The target is an SXP/RAL-2 family protein from Pristionchus, containing an Ani s 5-like cation-binding domain.

Target sequence: MFACFPSVSDLDDDVEIAPLFIQKMTDEERKAFDGIFWNPNLDDADKQAKINKVADAFKDAAQIADFKKWKAEQEAAKKAYEDRVAKLSPAVKTQYDKLISLRREAEKIRYNLSPEAREELGDLIR

Starting nanobody sequence: QVQLVESGGGLVQAGGSLRLSCVVSGSVYGIISMGWYRQAPGKQRELVAAITFSGSTNYVDSVKGRFTISKDNAKKTVYLQMNSLKPEDTADYFCNLEIAGYGGLDVWGQGTQVTVSS

The two are predicted to dock like this:
Amino acid sequence: MFACFPSVSDLDDDVEIAPLFIQKMTDEERKAFDGIFWNPNLDDADKQAKINKVADAFKDAAQIADFKKWKAEQEAAKKAYEDRVAKLSPAVKTQYDKLISLRREAEKIRYNLSPEAREELGDLIR
Amino acid sequence: QVQLVESGGGLVQAGGSLRLSCVVSGSVYGIISMGWYRQAPGKQRELVAAITFSGSTNYVDSVKGRFTISKDNAKKTVYLQMNSLKPEDTADYFCNLEIAGYGGLDVWGQGTQVTVSS
Repeated sequence: MFACFPSVSDLDDDVEIAPLFIQKMTDEERKAFDGIFWNPNLDDADKQAKINKVADAFKDAAQIADFKKWKAEQEAAKKAYEDRVAKLSPAVKTQYDKLISLRREAEKIRYNLSPEAREELGDLIR
Repeated sequence: QVQLVESGGGLVQAGGSLRLSCVVSGSVYGIISMGWYRQAPGKQRELVAAITFSGSTNYVDSVKGRFTISKDNAKKTVYLQMNSLKPEDTADYFCNLEIAGYGGLDVWGQGTQVTVSS
């Protein structure tokens, strides 16, 4: 099943307790961060560079430290995931790559839908 | 850092009800969906019910009309109300968070056992 990504406007009412660096963001910083974080059109390197630029505005030492911790955790999770993918047999890896490519294209289409298109599609998409 | 703690499982007679709870603790960002999965002995883990952050729900056919997934954002809790329980509902039930990121970023609880006697 392919993951459904929320629009930026849907992010305020969630069960999660955000990391400290997010909690301390201004509204402008939060909007910029979410516009990068949720954007499937950016590759990992582009996201990292753009998020680092948002973080350049952080002045609180605890916020900066928590951001660096969060980045390290994200990088560790990425490596662990890539190590699992690297263990796939060649035939399964080929199927996996096709599945991931299709999921990424679907994510981009969903992200770029207009509000009008989203409303017209309604529950036809998940 | 984030942890999921399930509760509410137990032994119940067929036709009875149980309410499972899953408390989300610790800090996390990027939750896409929350869900309940179950696994009976010797079988593969299967999705039972899921709820997206926007409130859209999805159920496996065998539980539709009997099970209801819901959330309480203030309590950081996901619920599964299980009515009209059947012996085939016997399984370990696991809470899951799907978090934005690489495909290995699902978070799982330890599970809670539900046993439905005939």

All structures and binding outcomes here are computed predictions, with no affinity measurements behind them.

The first variant puts G26R and G30R into CDR1 of the starting nanobody, the initial template. G26 grazes target I17, and G30 grazes target F37 and W38. This variant is predicted to bind worse. In a different pose, binder R30 rests on target W38 and binder R26 has no lasting contact, suggesting that the original arrangement cannot accommodate both long, charged side chains.

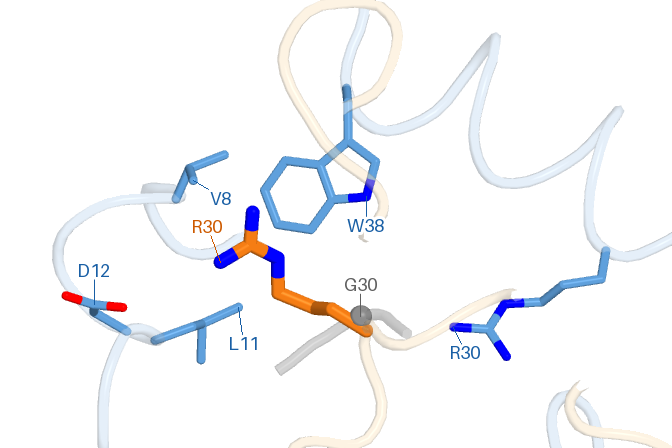
G30R near target L11, D12 and W38, with the old side chain gray, the new one orange and target residues blue. Here and below, any dashes link polar atoms that lie close in one sampled model; the text goes by what most predictions agree on, which may be fewer bonds.

Next come Y29F, I31L and F53Y. Y29 sits against target P19, I22, R30, F33 and F37, hydrogen-bonding to R30 and D34. I31 brushes target D14 and W38, while F53 in CDR2 meets target P6, D10 and D14. In the template, these substitutions seem highly unfavorable to predicted binding. No reliable pose emerges, possibly because phenylalanine lacks Y29's hydrogen-bonding hydroxyl.

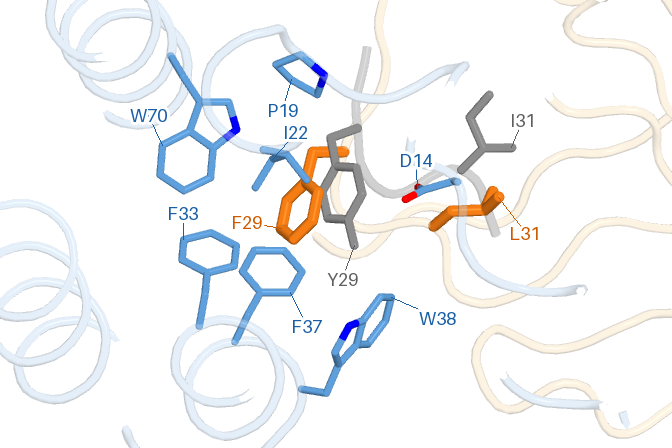
Y29F and I31L with target D14, P19, F33 and F37.

G26N and V28W alter two neighbors of target I17, with which V28 shares a backbone hydrogen bond. Introducing them lowers predicted affinity. The binder's placement becomes uncertain; bulky tryptophan may obstruct the backbone pairing.

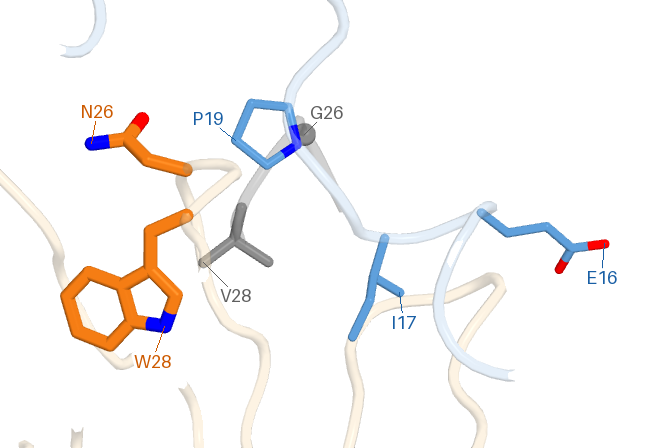
V28W and G26N beside target E16, I17 and P19.

S27A, Y29R and G30K replace the CDR1 tyrosine, the glycine after it and a serine that skims target I17, A18 and P19. The predicted result is a large binding loss relative to the template. No pose is convincing, perhaps because positive charges suit this largely nonpolar patch poorly.

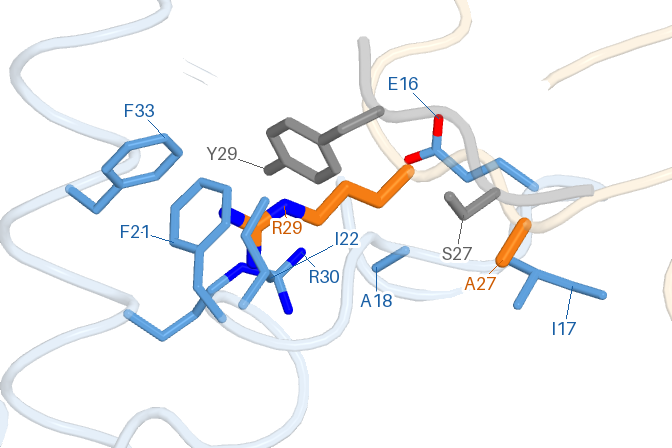
Y29R and S27A near target I17, I22, R30 and F33.

I31Y enlarges a residue marginally touching target D14 and W38, while Y102G removes a CDR3 ring that meets target D44, K78 and Y81 and hydrogen-bonds to D44. For this variant, the modelled interface is weaker. Its geometry is unresolved, and losing the ring may both reduce packing and loosen the loop.

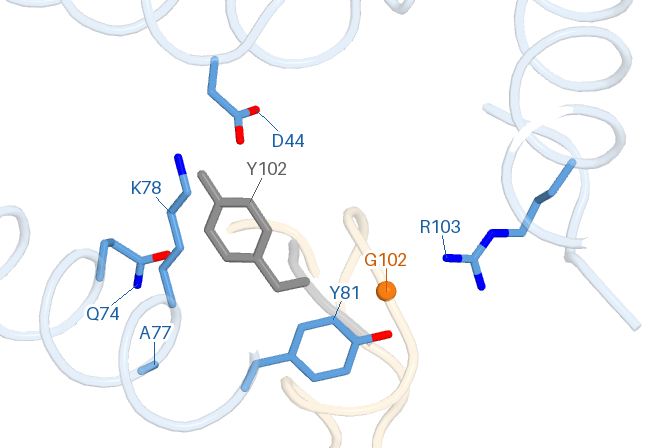
Y102G with target D44, K78 and Y81.

Y102K replaces the same ring, alongside G26K and the CDR2 substitution N58Y, at sites that graze target I17 and R126 respectively. The combination appears strongly unfavorable to computed binding. There is no dependable pose. Lysine could pair with target D44, but may be repelled by target K78 and offers no flat packing surface.

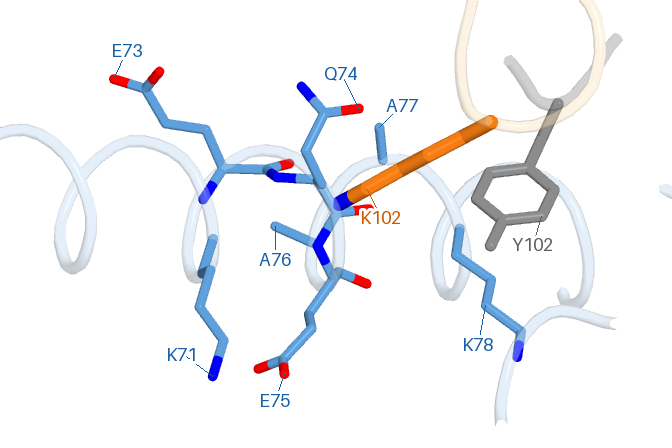
Y102K near target Q74, A77 and K78.

V28R and I31N change the backbone partner of target I17 and the isoleucine near target D14 and W38. Introducing them sharply reduces expected affinity. The binder finds no clear position, suggesting that this stretch of CDR1 needs nonpolar side chains.

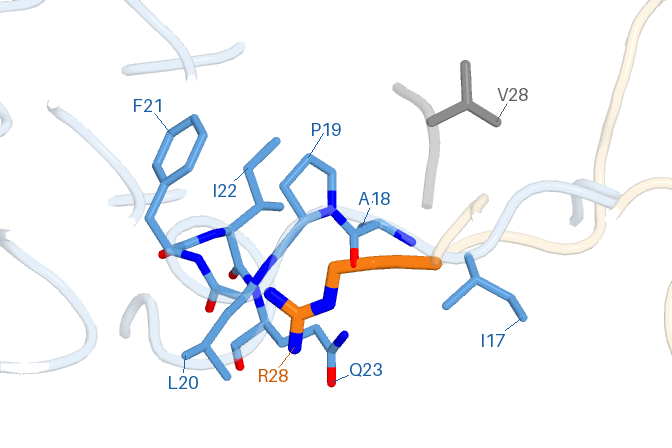
V28R beside target I17, A18 and P19.

G26P and G104I replace one glycine at the edge of target I17 and another, in CDR3, without a steady target partner. Predicted binding shows a loss against the template. Neither new residue holds a contact, and the pose shifts. Binder Y29 gains target A18, binder N73 gains target I17, and binder E98 forms a salt bridge with target R103, while binder Y102 loses target K78. The glycines may permit loop shapes that matter more than added contacts.

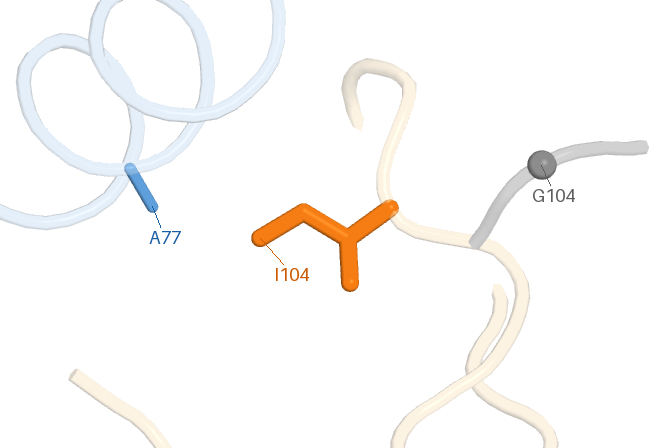
G104I with target A77.

Y29K and I32L change the tyrosine lying against target F33 and F37 and a CDR1 isoleucine touching target A3 and F5. This variant is predicted to bind far worse. No trustworthy pose results, plausibly because lysine cannot reproduce the ring's packing.

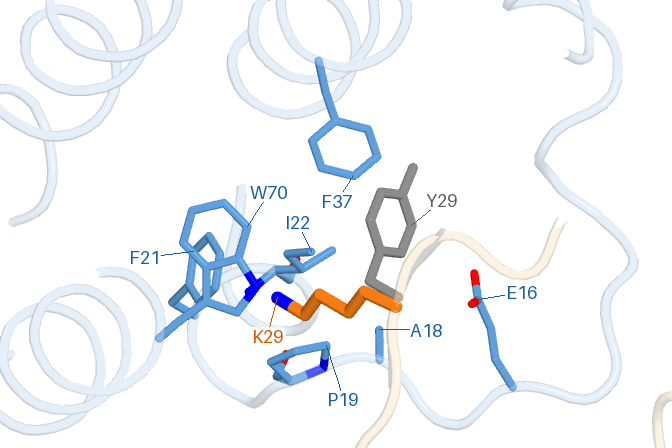
Y29K near target P19, I22 and F37.

F53M is paired with A100E in CDR3. F53 lies against target P6, D10 and D14, and A100 against target F37 and W38. The pair seems favorable to predicted binding, and this variant becomes the template. M53 keeps only target D14, while E100 retains both aromatic partners. Flexible methionine may suit the acidic patch, or glutamate's longer stem may pack better, but the contacts do not clearly explain the gain.

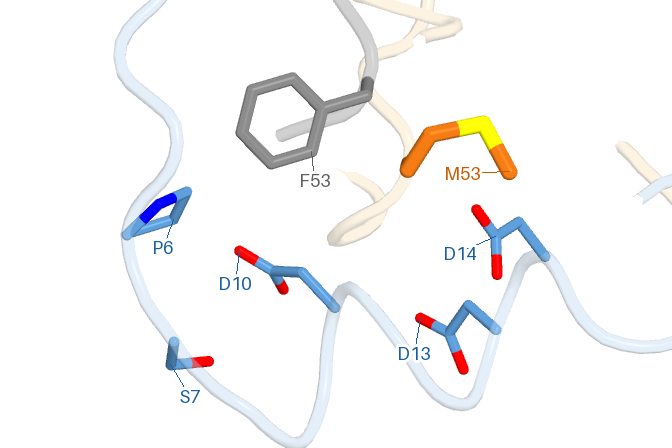
F53M with target P6, D10, D13 and D14.

In this template, Y29F removes the hydroxyl from a residue hydrogen-bonded to target R30 and D34, and I32S shortens one now touching target A3 and W38. Introducing both greatly lowers predicted affinity. The pose is uncertain. As with the earlier Y29F variant, the hydroxyl may matter, though lost isoleucine packing could also contribute.

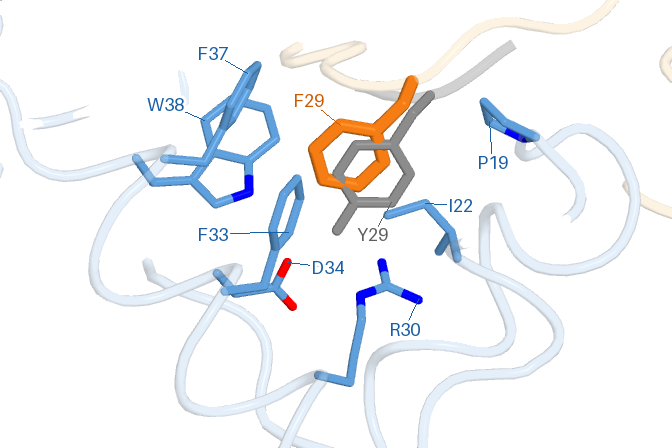
Y29F among target R30, F33, D34 and F37.

I31M, S54H and Y102F span all three CDRs. I31 now rests on target I17, S54 on target D10, and Y102 on target D44 and K78, with a hydrogen bond to D44. Computed binding falls far below the template's. Without a reliable pose, the cause cannot be assigned to any one substitution.

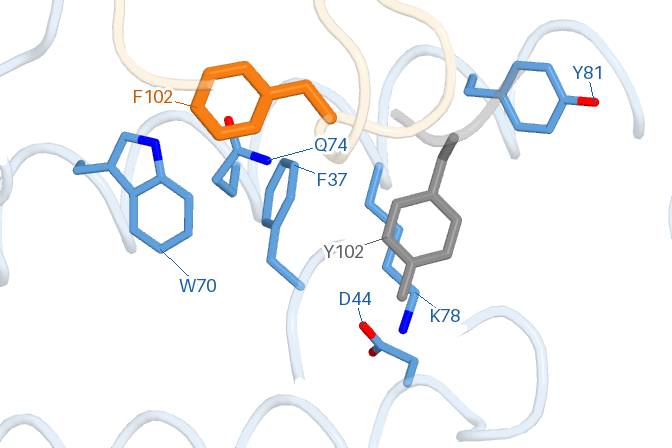
Y102F near target F37, D44, Q74 and K78.

I31M, at the contact with target I17, is next combined with G101K, at a CDR3 site with no stable target contact. The variant's interface is predicted to be much weaker. K101 hydrogen-bonds to target Q74, but M31 leaves target I17 and only brushes W38. As the pose shifts, binder M53 loses target D14 and binder N58 packs against target R126. Isoleucine's branched shape may help seat CDR1.

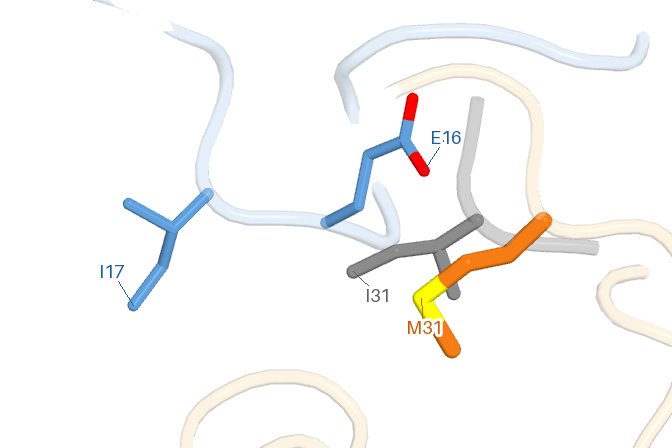
I31M beside target E16 and I17.

Another variant combines N58E, G101K and Y102F. N58 hydrogen-bonds to target R126, G101 has no steady partner, and Y102 engages target D44 and K78. The result is a predicted binding gain, and all three substitutions enter the template. E58 has no lasting contact, while K101 lies against target Y81. F102 nestles among target F37, D44, K47, Q48 and I51. The backbones of binder F102 and G103 hydrogen-bond to target Q74, and framework K76 gains target E16. Shedding the hydroxyl may let the ring enter a less polar site. However, G101K and Y102F each failed earlier in variants containing I31M, so context appears to matter.

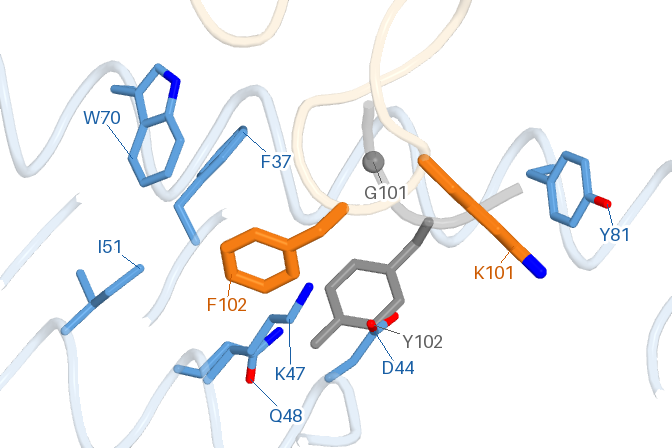
Y102F and G101K with target F37, K47, I51 and Y81.

V28I, M53Y and F102Y alter the backbone partner of target I17, the methionine on target D13 and D14, and the ring beside target I51. Placed in the template, they appear very unfavorable to modelled binding. No clear pose remains; each adds bulk, which may crowd the interface.

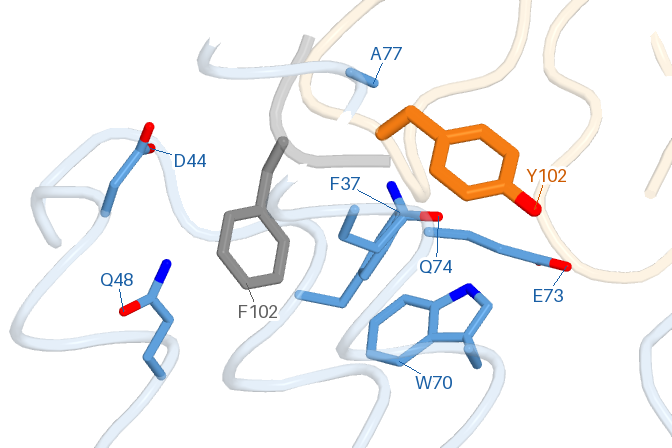
F102Y near target F37, D44 and Q48.

Y29E and G30S replace the tyrosine bonded to target R30 and D34 and the glycine skimming target F37 and W38. Introducing them cuts expected affinity steeply. Placement is unreliable, perhaps because glutamate sacrifices aromatic packing and brings negative charge near target D34.

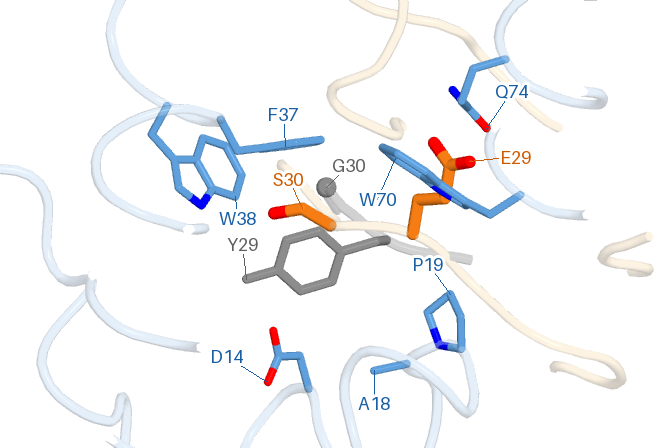
Y29E and G30S with target P19, F37 and W38.

G30W and E100I change two residues facing target F37 and W38, while M34K changes a CDR1 residue just reaching target I17. Predicted binding shows a heavy loss against the template. No pose is dependable. Tryptophan may not fit, or lysine may disturb the nanobody's core, where this methionine usually points.

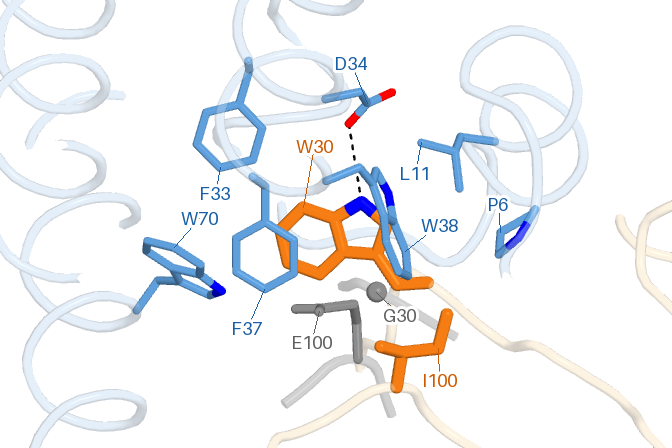
G30W and E100I near target F33, F37 and W38.

I31L and F102Y modify the contact with target I17 and the ring lodged among target F37, K47, Q48 and I51. This variant is predicted to bind much worse. L31 only grazes target D14, I17 and W38, while Y102 returns to target K78 and Y81 and hydrogen-bonds to D44. Binder K76, K101 and G103 lose target E16, Y81 and Q74 respectively. The hydroxyl probably favors the earlier CDR3 arrangement, although leucine may share responsibility for the loss.

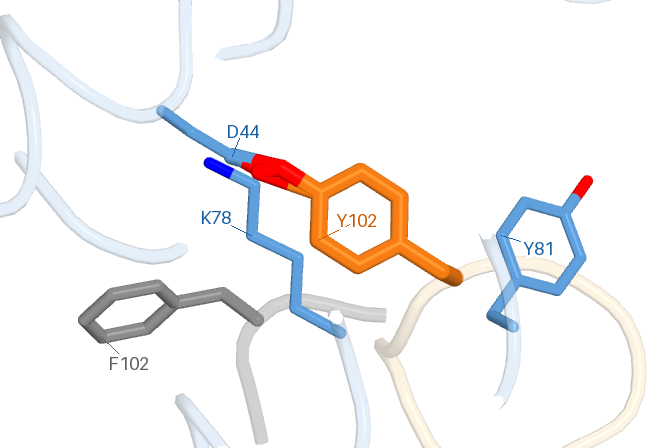
F102Y with target D44, K78 and Y81.

The best design carries F53M, N58E, A100E, G101K and Y102F. It is predicted to bind far better than the starting nanobody, with moderate confidence in its modelled interface.

Final sequence: QVQLVESGGGLVQAGGSLRLSCVVSGSVYGIISMGWYRQAPGKQRELVAAITMSGSTEYVDSVKGRFTISKDNAKKTVYLQMNSLKPEDTADYFCNLEIEKFGGLDVWGQGTQVTVSS

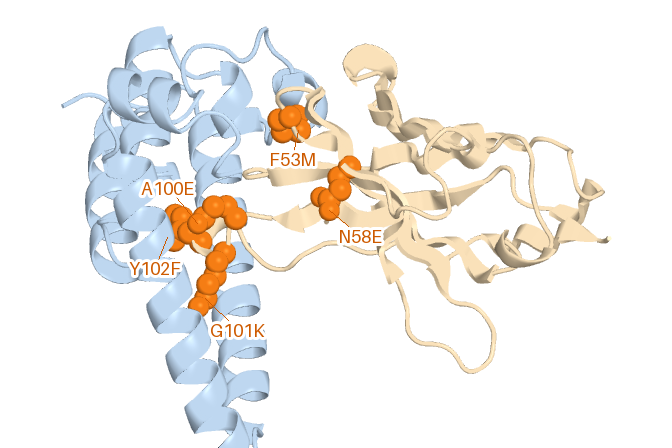
The final complex, with the target pale blue, the binder pale orange and side chains that differ from the start as orange spheres.

The predictions favor a binder that preserves CDR1: tyrosine at 29 for aromatic packing and hydrogen bonds to target R30 and D34, branched nonpolar V28 and I31 at target I17, and I32 against target W38. In CDR3, they favor phenylalanine at 102 beside target F37 and I51, with the loop backbone bonded to target Q74. Long side chains complete the interface, with E100 on target F37 and W38, K101 on target Y81, and CDR2's M53 on target D13 and D14. These gains come in combinations, so no substitution earns individual credit.

With the same caveat, the predictions argue against replacing binder Y29 or I31, enlarging binder G26 or G30, or restoring the hydroxyl at 102 once phenylalanine is seated. Even conservative swaps, such as isoleucine to leucine, deserve caution at this interface.